# Fitting a minibinder to ribonuclease BN

This site on bacterial ribonuclease BN mixes leucine, isoleucine and phenylalanine side chains with charged and polar ones. A binder has to cover the greasy surface without stranding the polar groups, which need either water or a new partner.

Target sequence: MHIRVLGSFGSRIPGIHTSSLLLNKTLLVDAGTITSVLGQDEQMAIEDVLLTHAHLDHTVDLAFLVDNIMPIRKKPLRVWGPQPVLADLHEHLFNNATWPDFTRLPSREAPILELYPLPETGSCEIAGLTVRWARTAHPVHTVGYCLQDANAGFLYSGDTSVTEELWTLARECPQLKLAFIETSFPDRLADLARISGHLTPSMLAGELVKLGRPEVPVGIFHMKPQFLDELRTELAALNDPRLQILYGDEEFQLC

Starting binder: DQAFLDWLEEILAKAERALEAKENGDDEILDDLPGFKNMSEEDLRRLIKQIRDLMREVEAQMAQ

Computed backbone of the complex, before any changes:
């Protein structure tokens, strides 16, 4: 499984990109500011998008991705996520008011955009990966994902505060090789982090105990840029060799 | 920065409303404030202080 980080921040400024991962060059996990990072041929290669939730920093460039591919490509882009997430996306973005309803373009019979709700329970096969999900602690309907091929599992937290179900999902993930976990605010903002559905470095330390996998590398993402220096200091003070901050240029090959 | 202050102000208003409702035992108001409903009065006061301190910090940075 190949993983390329396209964006790893919780805000957008020049040179800083919002949450998205490219798996095996064909699957996006969240669709942040991806059209600022990917060239046309790379955008054309994307077949599937997997969404954690409907917040704009995870969905914004989905609008441009669909618009860029439609004139050139006949094969649809498939967007996967929980039914409430896809309903919000359709109602608030692809609604013929904010953006064209590409689920009906170029025709209803052969649309360029297809929406696939995840079932309430079980797993899906998406882009050659077995995908499982769990609800997270966030103000809107949000999930984290476990993605697995024959050789490796990968955990993506999505947006979350202190939670339980996500770590059960992670412990049940066979051959877990890598996890990306959000950490948005410094410790002095712990109550703000909790109410807004995010983690601080001290809260992350507690969640890592629940994960229970000291051999698994952990990438940190979803940082607010204005707090990056505080976050670096506080994460370093945890003295946990698993931790690596993601800046949006990393590539991982899981075997 | 102004969008971040506006977001903080929205959370502050909800937190202040939730604290008043807890002090008064107004469960109807608390039902409209999910996430805040489960916070103690002490937790809500601490949150309000965190938000106010952060707003002053952001405003000071914008003045530079």
């Amino acid at each position: 499984m190949h993983i390329r980080v396209l964006g790893s921040f919780g805000s957008r400024i020049p040179g800083i990109h919002t949450s998205s991962l490219l798996l095996n060059k064909t699957l996006l996990v969240d669709a942040g500011t991806i059209t600022s990072v990917l060239g046309q041929d790379e955008q054309m290669a994307i077949e599937d998008v997997l969404l954690t939730h409907a917040h704009l920093d995870h969905t914004v460039d989905l609008a441009f991705l669909v618009d860029n591919i439609m004139p050139i490509r006949k094969k649809p882009l498939r967007v996967w996520g929980p039914q409430p997430v896809l309903a919000d996306l359709h109602e608030h973005l692809f609604n013929n008011a904010t953006w064209p309803d590409f689920t009906r373009l170029p025709s209803r019979e052969a649309p360029i955009l297809e929406l696939y709700p995840l079932p309430e329970t079980g797993s899906c096969e998406i882009a050659g990966l077995t995908v499982r999900w769990a609800r997270t602690a966030h103000p809107v309907h949000t999930v984290g994902y476990c993605l697995q091929d024959a050789n490796a599992g990968f955990l993506y937290s999505g947006d979350t505060s202190v939670t339980e179900e996500l770590w059960t999902l992670a412990r049940e993930c066979p051959q877990l090789k890598l996890a990306f976990i959000e950490t948005s605010f410094p410790d002095r903002l712990a109550d703000l982090a909790r109410i807004s559905g995010h983690l601080t470095p001290s809260m992350l330390a507690g969640e890592l105990v629940k994960l229970g996998r000291p051999e698994v590398p952990v990438g940190i993402f979803h940082m607010k840029p204005q707090f990056l220096d505080e976050l670096r200091t506080e994460l370093a003070a945890l003295n946990d060799p698993r931790l690596q901050i993601l800046y949006g240029d990393e590539e991982f090959q899981l075997c | 920065d102004q969008a971040f202050l506006d977001w903080l102000e929205e959370i502050l208003a909800k937190a202040e409303r939730a604290l008043e409702a807890k002090e008064n035992g107004d469960d109807e108001i608390l039902d409209d404030l999910p996430g805040f409903k489960n916070m103690s009065e002490e937790d809500l006061r601490r949150l309000i202080k965190q938000i106010r301190d952060l707003m002053r910090e952001v405003e000071a940075q914008m003045a530079q």

All structures and binding outcomes here come from calculation, not experiment.

The binder has 64 residues, so any higher number below belongs to the target. At the start, W7, L8 and I11 in the binder's first helix gather around target L192, with W7 also reaching F185 and S196. Loop residue F36 rests on I195. In the third helix, L47 lies against D191, L192 and I195, and L54 against L189 and F227. Q50 hydrogen-bonds to D191 and L192, while R46 and E57 form salt bridges with D191 and R188, respectively.

Each step modifies the current lead, initially this design, and is judged against it.

## Step 1: F4->Y + I11->R

With F4->Y + I11->R, predicted affinity falls sharply. In the current lead, F4 grazes target Q226 and I11 sits against L192; the variant has no reliable pose. Placing a charged arginine against leucine is a plausible cause, though the tyrosine may contribute. Neither is kept.

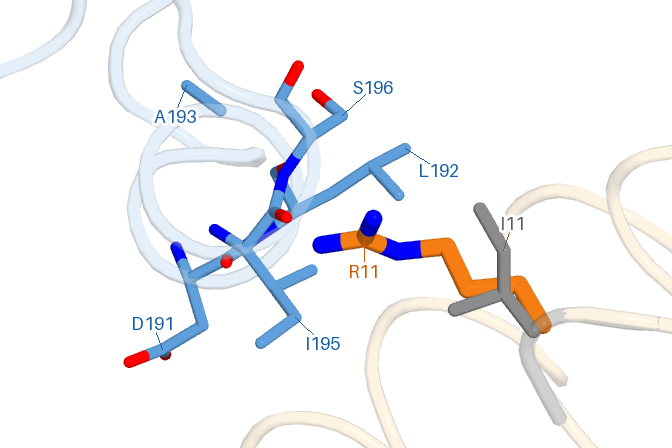
I11->R overlaid on the earlier pose near target D191, L192 and I195, with the old side chain gray, the new one orange and target residues blue. Here and below, any dashes link polar atoms that lie close in one sampled model; a bond that most other predictions lack is treated as absent in the text.

## Step 2: F36->Y + V58->T

F36->Y + V58->T is favored by the calculation and becomes the current lead. Tyrosine preserves the loop's aromatic contact with target I195, and neither valine nor threonine at 58 makes a lasting contact. Both replacements add a hydroxyl, which may suit partly exposed positions, but the contacts do not explain the gain.

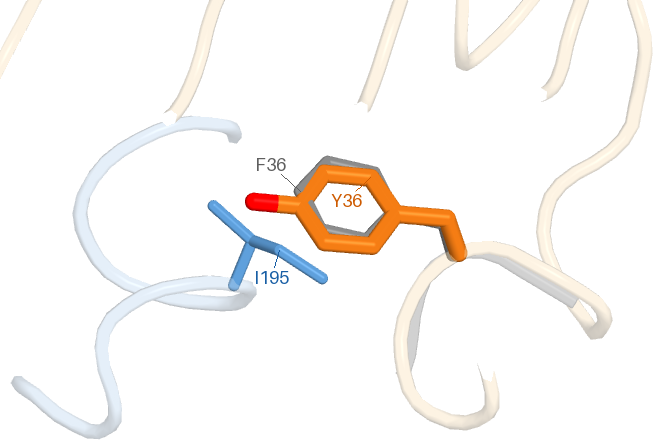
F36->Y beside target I195.

## Step 3: G35->F + E57->Y

G35->F + E57->Y is predicted to be very damaging and is dropped. Loop residue G35 only brushes target I195, whereas E57 pairs with R188. The variant cannot be placed with confidence. Tyrosine gives up the charge pairing, and phenylalanine may restrict a loop that needs glycine's flexibility.

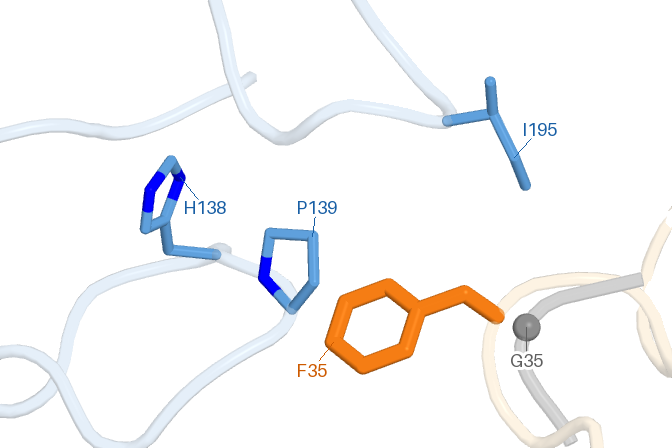
G35->F with target H138, P139 and I195.

## Step 4: E20->A + D43->E + Q50->E

Predicted affinity is about unchanged by E20->A + D43->E + Q50->E, so the current lead stays. Position 20 makes no steady contact, and E43 just reaches target D191. Like glutamine, E50 lies against L189 and D191 and hydrogen-bonds to the backbone of D191 and L192. However, the further hydrogen bond to D191 gives way to neighbouring negative charges, and binder L8 loses its contact with L192. The preserved backbone bonds may explain the tolerance.

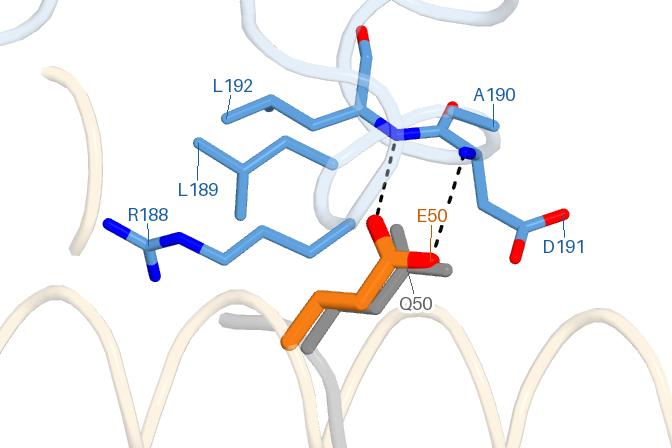
Q50->E beside the target stretch from R188 to L192.

## Step 5: D43->E + L54->V + Q61->E

The modelled interface improves with D43->E + L54->V + Q61->E, and all three are carried forward. The smaller V54 still meets target L189 and F227, while E43 and E61 pick up glancing contacts with D191 and Q226, respectively.

Unchanged residues gain too: binder F4 now settles against F185 and K224, and T58 hydrogen-bonds to Q226. A shorter side chain at 54 may let the helices sit closer to the target, although no replacement is tested alone.

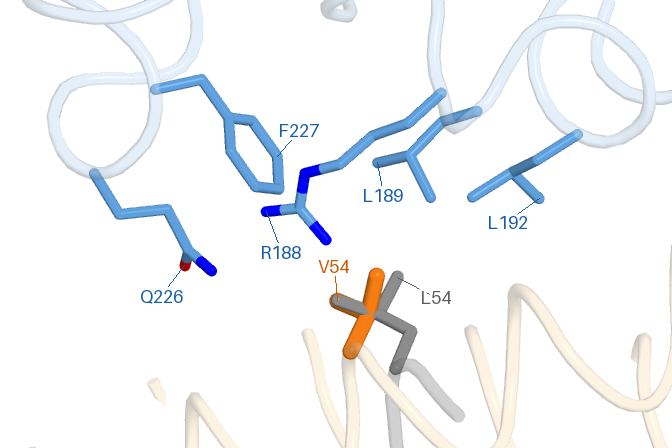
L54->V among target L189, Q226 and F227.

## Step 6: L8->F + R46->K + V54->Q

L8->F + R46->K + V54->Q is predicted to weaken binding greatly and is discarded. It alters the contacts of L8 with target L192, R46 with D191, and V54 with L189 and F227, and no dependable pose emerges. A polar amide seems ill suited to the nonpolar surroundings of position 54, but any of the three could be responsible.

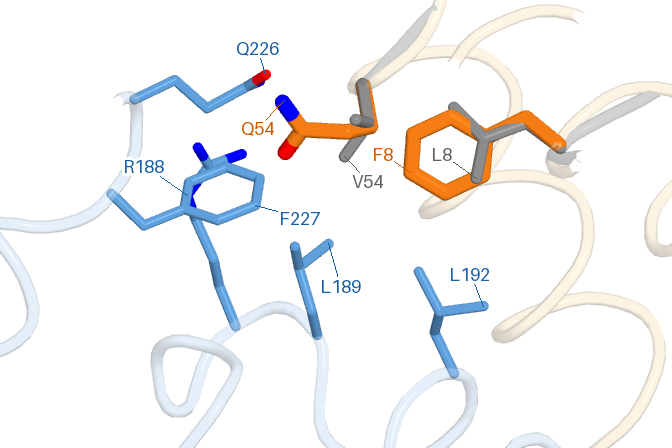
V54->Q + L8->F overlaid on the earlier pose near target L189, L192 and F227.

## Step 7: D27->E + I29->T + D32->T

D27->E + I29->T + D32->T is predicted to be tolerated, without displacing the current lead. These second-helix positions make no sustained target contact before or after, which probably explains the indifference.

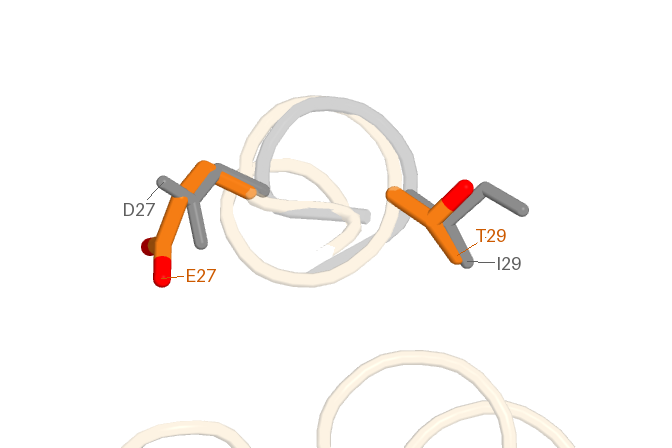
D27->E + I29->T, with no target residue near enough to draw.

## Step 8: L8->H + R46->K

The calculation strongly disfavors L8->H + R46->K, and the pair is set aside. The variant's position on the target is uncertain. Histidine is a more polar partner for target L192 than leucine is. Lysine keeps the positive charge but lacks arginine's reach and its forked hydrogen-bonding group, which may matter for pairing with D191.

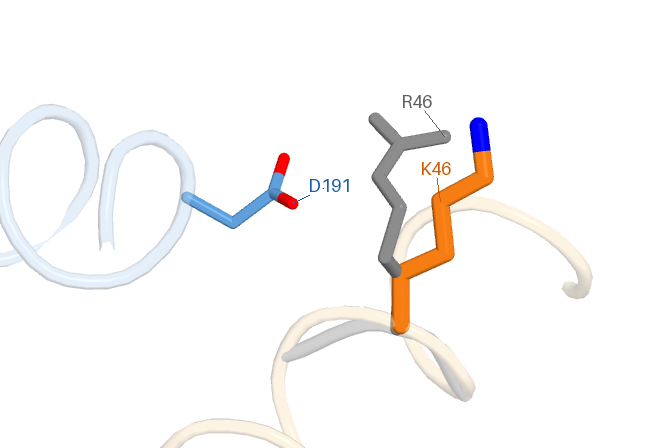
R46->K overlaid on the earlier pose beside target D191.

## Step 9: E10->D + N38->P

E10->D + N38->P leaves predicted affinity roughly level and is not adopted. Neither position 10 in the first helix nor loop position 38 steadily engages the target in either design. The loop apparently accommodates proline's restricted backbone.

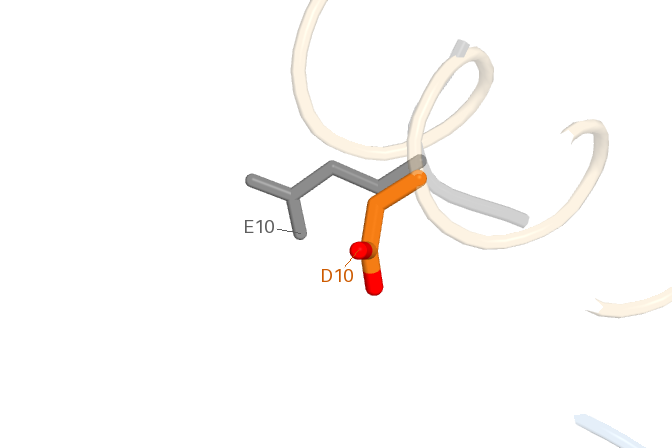
E10->D, with no target residue within drawing distance.

## Step 10: R46->K + T58->V + E61->K

Under R46->K + T58->V + E61->K, the modelled interface deteriorates markedly, and the current lead stands. K46 only skims target D191, losing the salt bridge. V58 resembles threonine in shape but has no hydroxyl, so the hydrogen bond to Q226 disappears. K61, like the glutamate before it, hardly reaches Q226. Binder F4 also loses K224, and V54 loses F227, suggesting that the polar links help hold the nonpolar contacts in place.

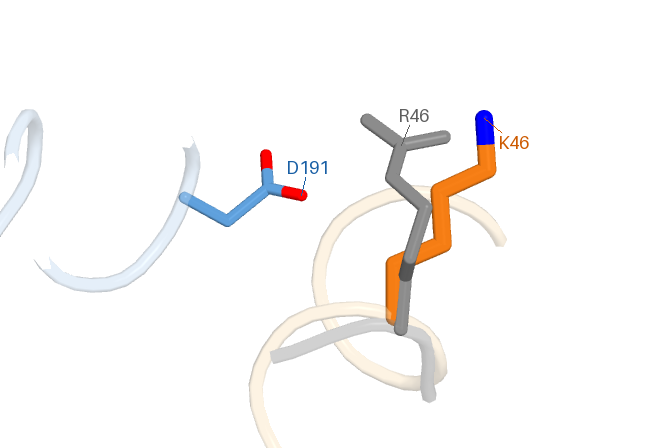
R46->K next to target D191.

## Step 11: R46->N + L47->W

Predicted affinity falls steeply with R46->N + L47->W, so neither is retained. No convincing pose is found. Asparagine is short and neutral, unable to reproduce the salt bridge to target D191. Tryptophan may be too bulky for the space that L47 fills against D191, L192 and I195.

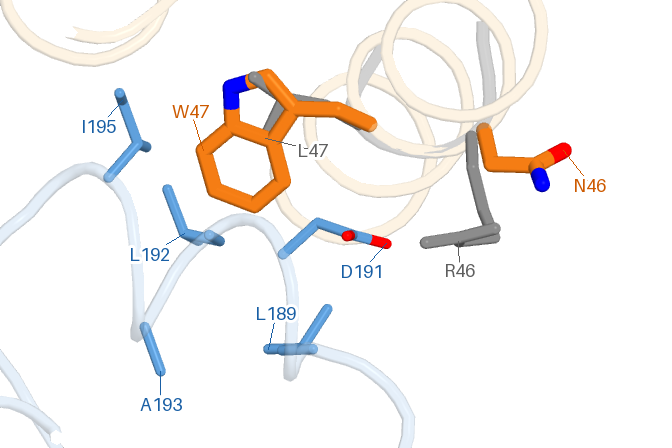
L47->W + R46->N overlaid on the earlier pose near target D191, L192 and I195.

## Step 12: L8->F + E61->I

L8->F + E61->I is heavily disfavored by the calculation and goes no further. F8 still lies on target L192, but I61 loses the faint contact with Q226, and binder F4 no longer rests on F185 or K224. The larger ring at 8 may shift the first helix, though I61 could share the blame. A replacement can keep its own contact while its neighbours lose theirs.

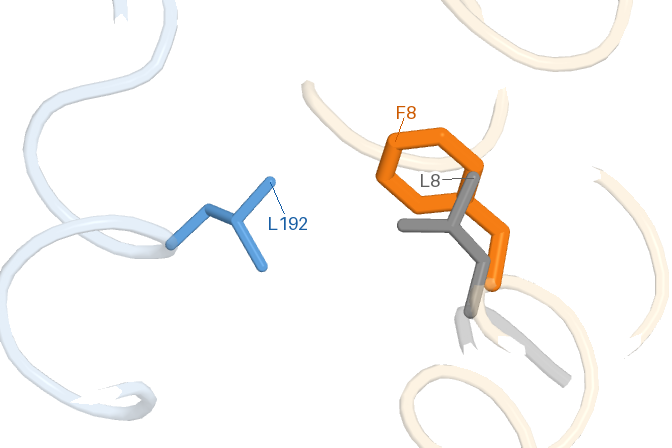
L8->F against target L192.

## Step 13: W7->F + L47->K + T58->S

W7->F + L47->K + T58->S is predicted to weaken binding severely and is left behind. With no trustworthy pose, the reasons are inferred from the old contacts. Phenylalanine offers less surface than tryptophan to target F185, L192 and S196, and lysine brings charge beside L192 and I195. Serine could in principle still hydrogen-bond to Q226.

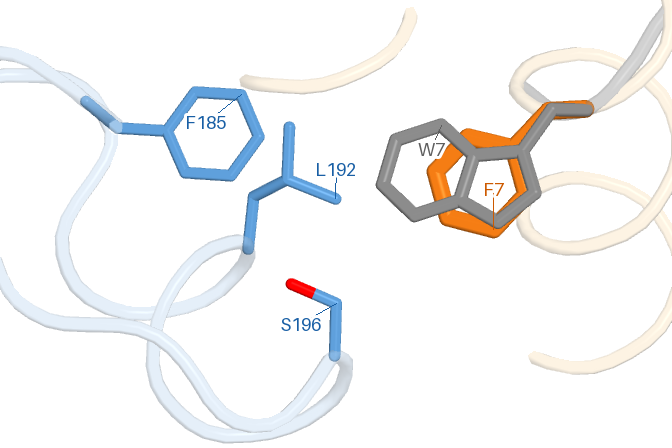
W7->F overlaid on the earlier pose with target F185, L192 and S196.

## Step 14: F4->M + R46->A + Q50->Y

F4->M + R46->A + Q50->Y is predicted to be highly damaging, leaving the current lead in place. The variant has no well-defined pose. Methionine removes the ring that meets target F185, K224, Q226 and F227, and alanine cannot pair with D191. Tyrosine is probably too large to copy Q50's hydrogen bonds to the target backbone.

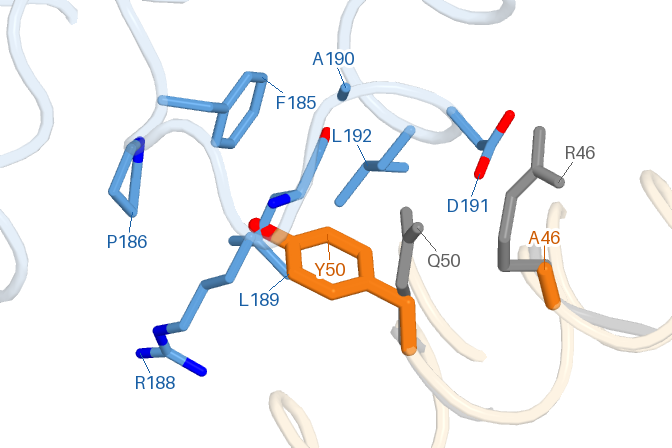
Q50->Y + R46->A overlaid on the earlier pose near target L189, D191 and L192.

## Step 15: R46->H + Q50->V + E57->Y

R46->H + Q50->V + E57->Y brings a large fall in predicted affinity and is not kept. The original side chains supply salt bridges to target D191 and R188 and hydrogen bonds to the backbone of D191 and L192. Mostly neutral histidine, nonpolar valine and uncharged tyrosine are unlikely substitutes, which may be why no reliable pose appears.

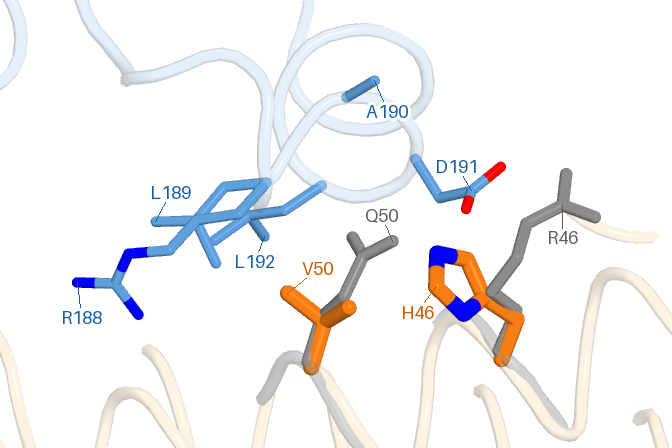
Q50->V + R46->H overlaid on the earlier pose beside target R188 to L192.

## Step 16: F4->H + L47->I

F4->H + L47->I is strongly disfavored by the calculation, and the current lead remains. The variant's placement is unresolved. Histidine may be too polar for F4's seat against target F185 and F227. Isoleucine branches closer to the backbone than leucine and may fit less well against L192 and I195. Their effects cannot be separated.

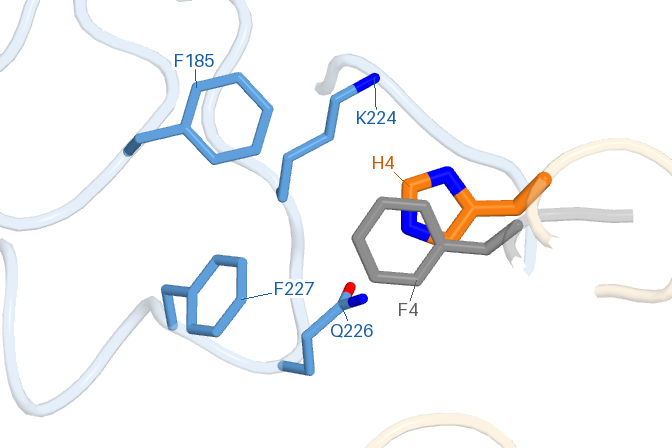
F4->H among target F185, K224, Q226 and F227.

## The resulting design and what the target wants

The best design is the one from step 5, carrying F36->Y + D43->E + L54->V + V58->T + Q61->E. It is predicted to bind better than the start, with moderate confidence in the modelled interface.

Final sequence: DQAFLDWLEEILAKAERALEAKENGDDEILDDLPGYKNMSEEELRRLIKQIRDVMRETEAEMAQ

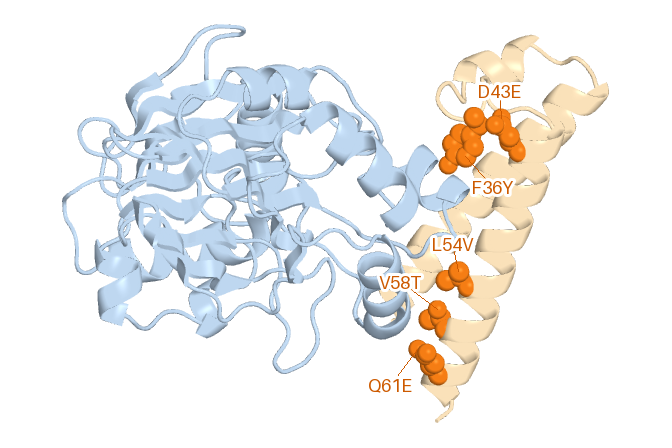
The whole final complex, with the target pale blue, the binder pale orange and side chains that differ from the start as orange spheres.

The predictions favor a closely fitted nonpolar centre: W7, L8, I11 and L47 around target L192, F4 against F185 and F227, an aromatic ring at 36 on I195, and a compact hydrophobic residue at 54 against L189 and F227. Around it, they favor arginine at 46 for D191, glutamate at 57 for R188 and threonine at 58 for Q226. Position 50 appears to need hydrogen bonds to the target backbone, which glutamine and glutamate both supply.

Designs that add charge, polarity or bulk to the nonpolar centre fare poorly in the calculation, as does every design that replaces R46 or E57. The tested positions away from the interface are more forgiving. Because the replacements all come in combinations, these preferences are inferences from recurring patterns.